The target was a substrate-binding domain-containing protein from uncultured Dubiosella sp.

Target sequence: MQHDTETISVDNDNFSAAYDACKYLIEHGHKQIGYIGLDSSLAFSARRKQGYQMALLEHDLALTAGHCMEFDPTDEQKVQALHDMLTQKNRPTALLVVDDLLALAINQLCRQFGLHVPEDVSIVSFNNSVFAKLSIPSLTSVDIHARQLGIEAALQAINHLETPDLTPSKVIVPYSLVERDSVKTL

Starting minibinder sequence: SSSSVLAILSAFLEFARDMLRLIEREMKDVGEDDEDVREMYEDEEEELEDFMEAVEKARRRLEQ

All structures and effects described here were computed, and none was confirmed by experiment.

The first variant carried M19A in helix 1 of the binder, where M19 lay against target residues L104, F131 and L134. Relative to the starting design, which served as the reference, the predicted effect on binding was negative. A19 made no lasting contact with the target, probably because a methyl group was too short to reach this hydrophobic patch. The change was discarded.

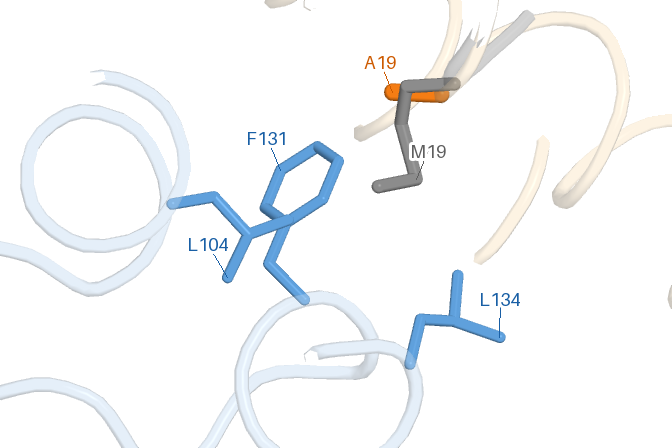
Binder change M19A beside target L104, F131 and L134, with the old side chain in gray, the new one in orange and target residues in blue. Only one of the repeated predictions is pictured each time, with dashes for its possible hydrogen bonds; the text counts only contacts that most of the models share.

F12L, also in helix 1, replaced a ring that contacted target F71, A105 and L109. Next to the reference, this variant was predicted to bind far worse, and F12 was retained. L12 touched target A105 and Q108 but not F71 or L109. Binder S1 and S2 lost their hydrogen bonds to the target and S4 left target H83, while helix 2 gained contacts with target P73 and T74. The smaller side chain may have underfilled the site and let the binder shift.

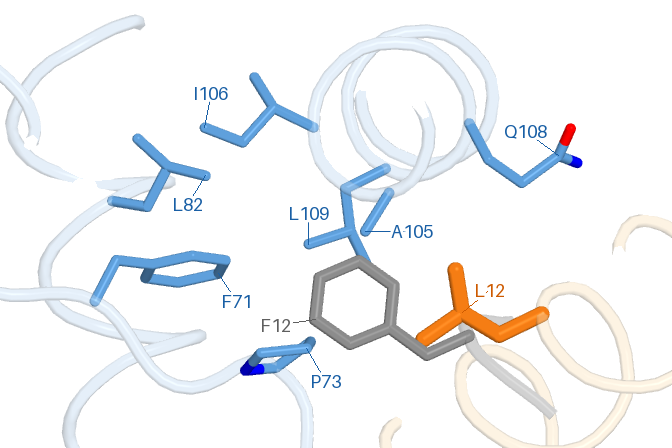
Binder change F12L among target residues including F71, A105, Q108 and L109.

M19R put arginine in place of the binder methionine that contacted target L104, F131 and L134. The expected effect on affinity was strongly detrimental, and the change was rejected. The variant could not be placed reliably on the target, so its contacts were unknown. A plausible cause was the cost of burying a charge among nonpolar side chains.

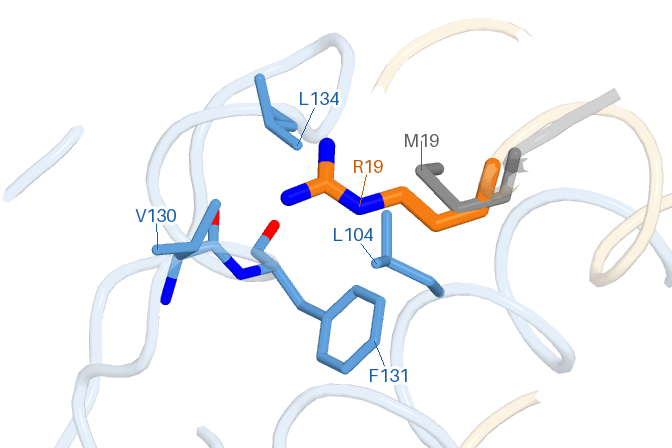
The M19R variant laid onto the reference pose, with target L104, V130, F131 and L134.

S4A removed the hydroxyl from a serine near the start of helix 1 that rested against target H83. Its computed effect on binding was neutral, and the reference was unchanged. A4 still touched H83, suggesting that this contact did not depend on the hydroxyl.

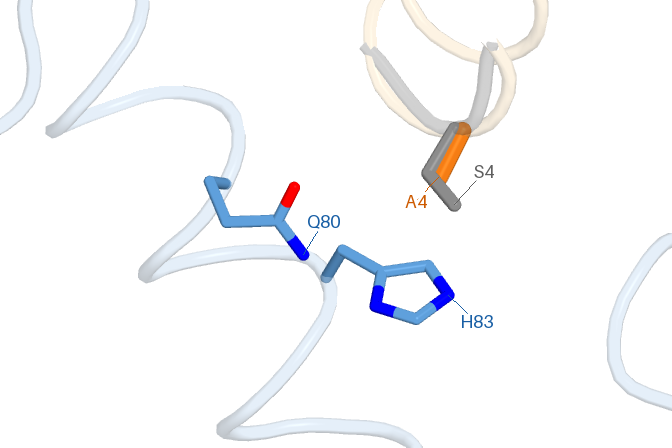
Binder change S4A with target Q80 and H83.

F15L altered a helix 1 residue that lay across target L101, L104, A105 and Q108. The variant was modelled as binding worse than the reference and was set aside. L15 kept L104 and Q108 but lost L101 and A105. Binder S2, S4 and V5 also lost contacts, although F12 and F51 gained target P73 and I23 gained target V130. Leucine's shape may have suited this site poorly, with consequences along the helix.

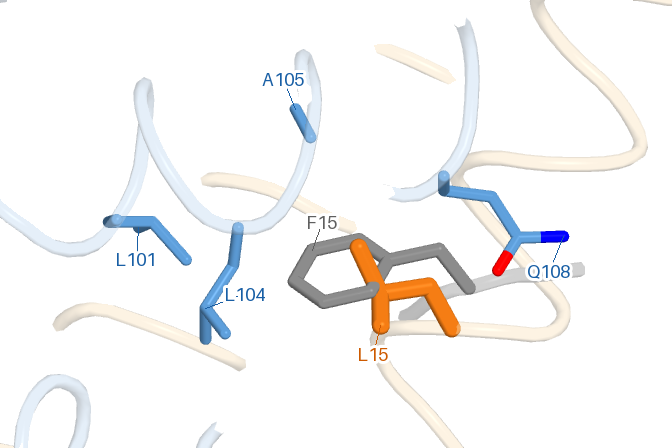
Binder change F15L with target L101, L104, A105 and Q108.

In helix 2, V55T exchanged a valine touching target P73 for a polar residue of similar shape. Essentially no effect on affinity was predicted, and V55 remained. T55 only grazed P73, while binder F12 picked up target L82. Close hydrophobic contact from position 55 therefore appeared to contribute little.

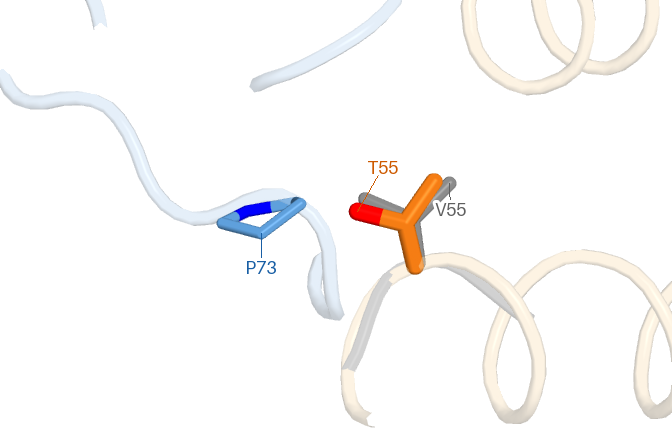
Binder change V55T beside target P73.

L62I moved the side-chain branch of a residue near the end of helix 2 that leaned on target E76. The modelled effect on binding was neutral, so the change was not kept. I62 preserved the E76 contact, and binder F12 again gained target L82. This end of the helix seemed to accommodate either isomer.

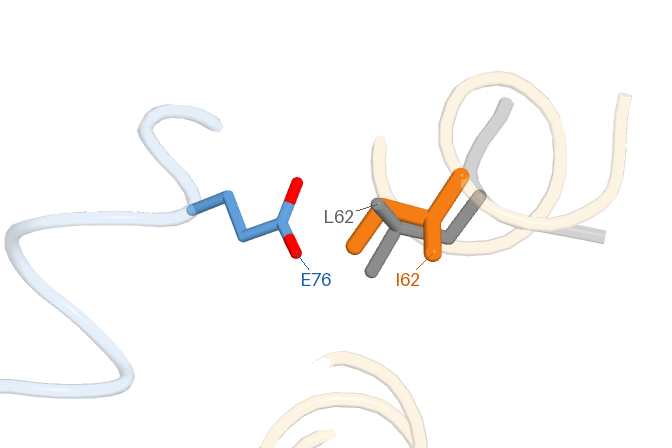
Binder change L62I beside target E76.

E14N shortened and neutralized a helix 1 glutamate that had only marginal contact with target Q112. This variant and the reference were predicted to bind about equally well, and the reference stood. N14 had no persistent target contact, and binder R61 lost its hydrogen bond to the backbone of target T74. Neither interaction appeared to be important.

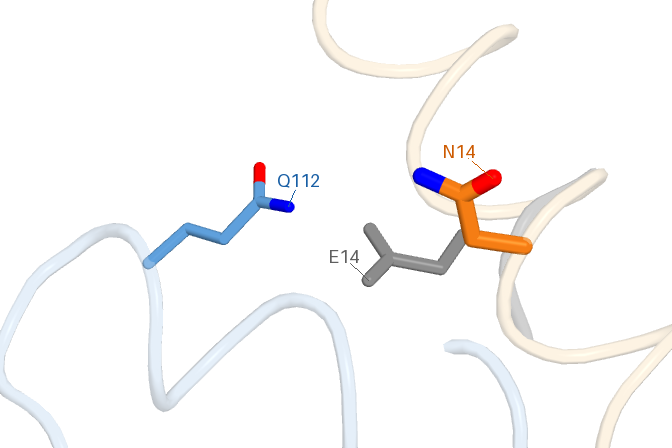
Binder change E14N beside target Q112.

F12V placed a small, branched side chain where the binder's ring had met target F71, A105 and L109. The predicted effect on affinity was severely detrimental, and the variant was dropped. No dependable binding arrangement emerged. Taken with F12L, this suggested that hydrophobicity alone was insufficient at position 12, and that the site needed the bulk or flat face of the ring.

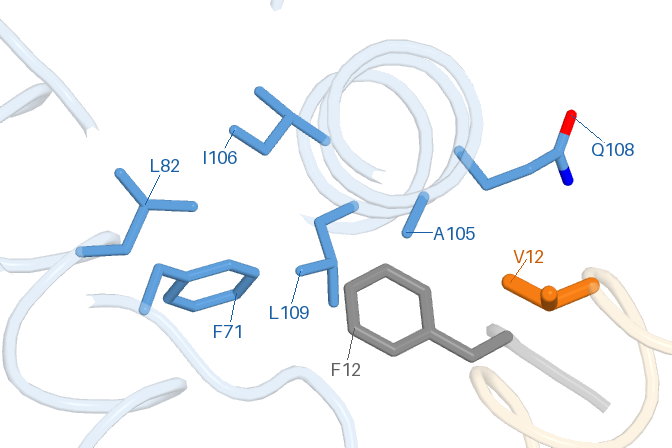
Binder change F12V among target residues including F71, L82, A105 and L109.

A11V enlarged a helix 1 alanine that only just reached target Q108, L109 and Q112. The computed effect on binding was positive, and this variant became the reference. V11 packed against all of those residues, although binder M19 lost its contact with target L134. The added methyl groups probably filled a gap beside the target leucine and the aliphatic portions of the glutamines.

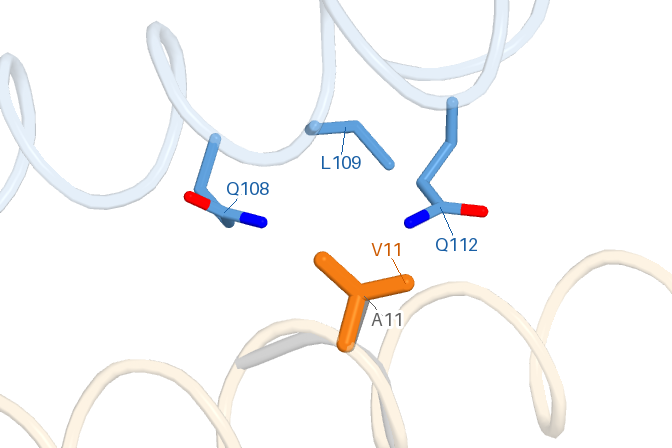
Binder change A11V with target Q108, L109 and Q112.

On the A11V background, F15V replaced the ring that spanned target L101, L104, A105 and Q108. Compared with the new reference, the variant was expected to bind about as well, and it was not adopted. V15 lost only L101. Binder F12 gained target L102 and M19 regained target L134, while M40 left target V130. A ring was thus apparently dispensable here. Unlike leucine, valine kept the A105 contact, which might explain the difference, but the neighbouring V11 could also have compensated.

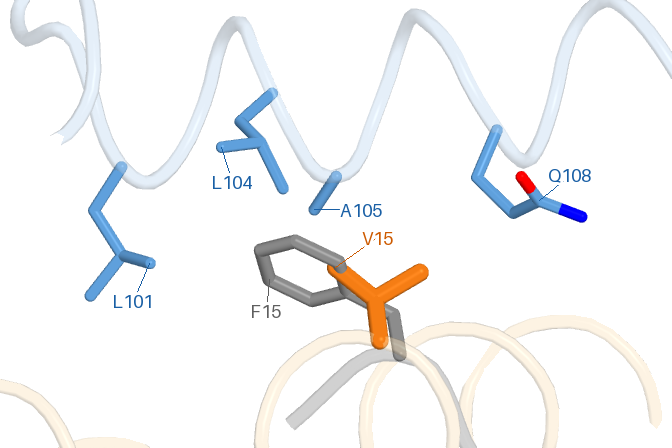
Binder change F15V with target L101, L104, A105 and Q108.

I23L changed a residue late in helix 1 that sat against target F131. No appreciable effect on affinity was expected, and I23 stayed. L23 contacted the same ring, consistent with a site that accepted nonpolar side chains of this size with either branching pattern.

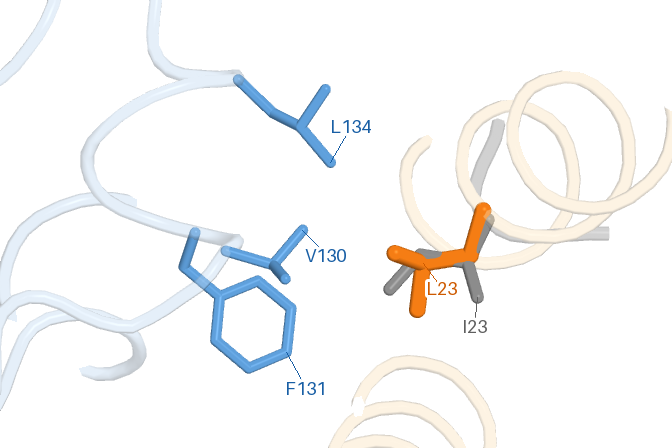
Binder change I23L with target V130, F131 and L134.

Y41H introduced a smaller, more polar ring in helix 2, where the tyrosine had contacted target V130. The predicted effect on binding was strongly negative, and the change was discarded. H41 had no stable contact with the target, and the adjacent binder residue M40 also lost V130. The tyrosine may have covered this valine and helped seat that end of the helix, although the lost contacts alone did not clearly explain so large an effect.

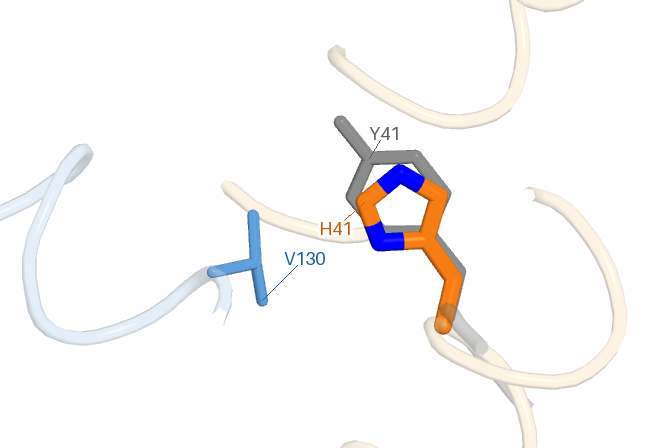
Binder change Y41H beside target V130.

A58L extended a helix 2 alanine that lightly brushed target P73 and T74. Next to the reference, this variant was predicted to bind better, and it became the reference, carrying both A11V and A58L. L58 lay against target T74, D75 and E76, and the contact with target P73 passed from binder V55 to A54. Leucine probably bridged a gap to this loop and the adjoining helix, where even polar residues offer backbone and methylene groups for packing.

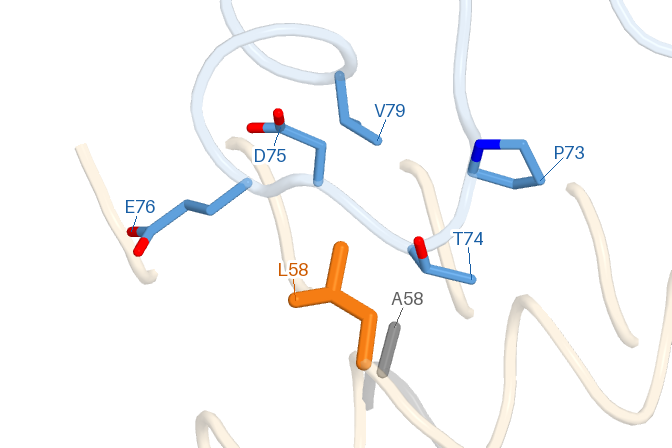
Binder change A58L with target P73, T74, D75, E76 and V79.

V11I added a carbon to the helix 1 valine that contacted target Q108, L109 and Q112. The computed effect on affinity was negligible, and V11 was retained. I11 touched the same residues, suggesting that valine had already filled the useful space.

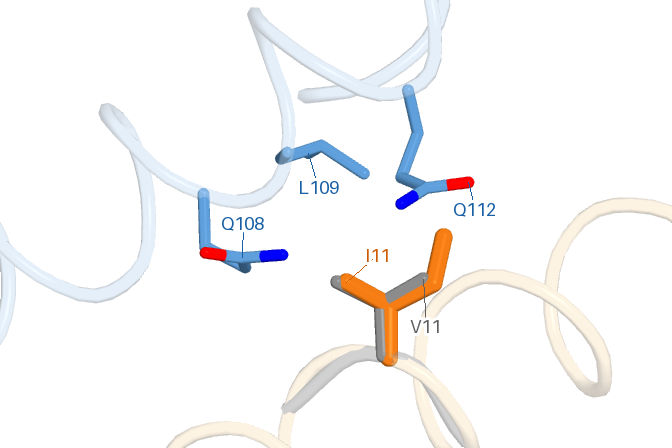
Binder change V11I with target Q108, L109 and Q112.

The best design overall combined A11V and A58L. It was predicted to bind far better than the starting design, and its interface was modelled with confidence.

Final sequence: SSSSVLAILSVFLEFARDMLRLIEREMKDVGEDDEDVREMYEDEEEELEDFMEAVEKLRRRLEQ

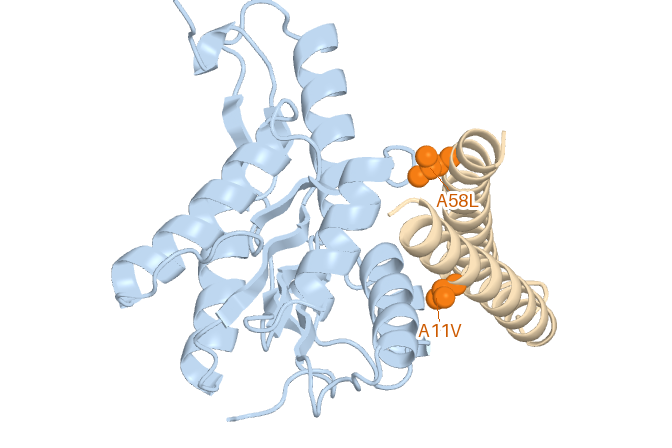
The final complex, with the target in pale blue, the binder in pale orange and the side chains changed by A11V and A58L as orange spheres.

Overall, the predictions favored a binder that covered the target's hydrophobic surface with well-fitted nonpolar side chains. Among the binder positions tested, 12, 19 and 41 appeared to carry the interface. The preferred residues were phenylalanine at 12, against target F71, A105 and L109; a long, uncharged methionine at 19, against target L104 and F131; and tyrosine at 41, against target V130. The gains came from enlarging alanines that scarcely reached the target, with valine or isoleucine suiting position 11, beside target Q108, L109 and Q112, and leucine suiting position 58, along target T74 to E76.

Binder position 15 accepted phenylalanine or, with V11 present, valine, both of which touched target A105. Modest changes at binder positions 4, 14, 23, 55 and 62 made little predicted difference. The changes to avoid, according to the predictions, were smaller aliphatic residues at 12, truncation or a positive charge at 19, histidine at 41 and, at least in the starting background, leucine at 15.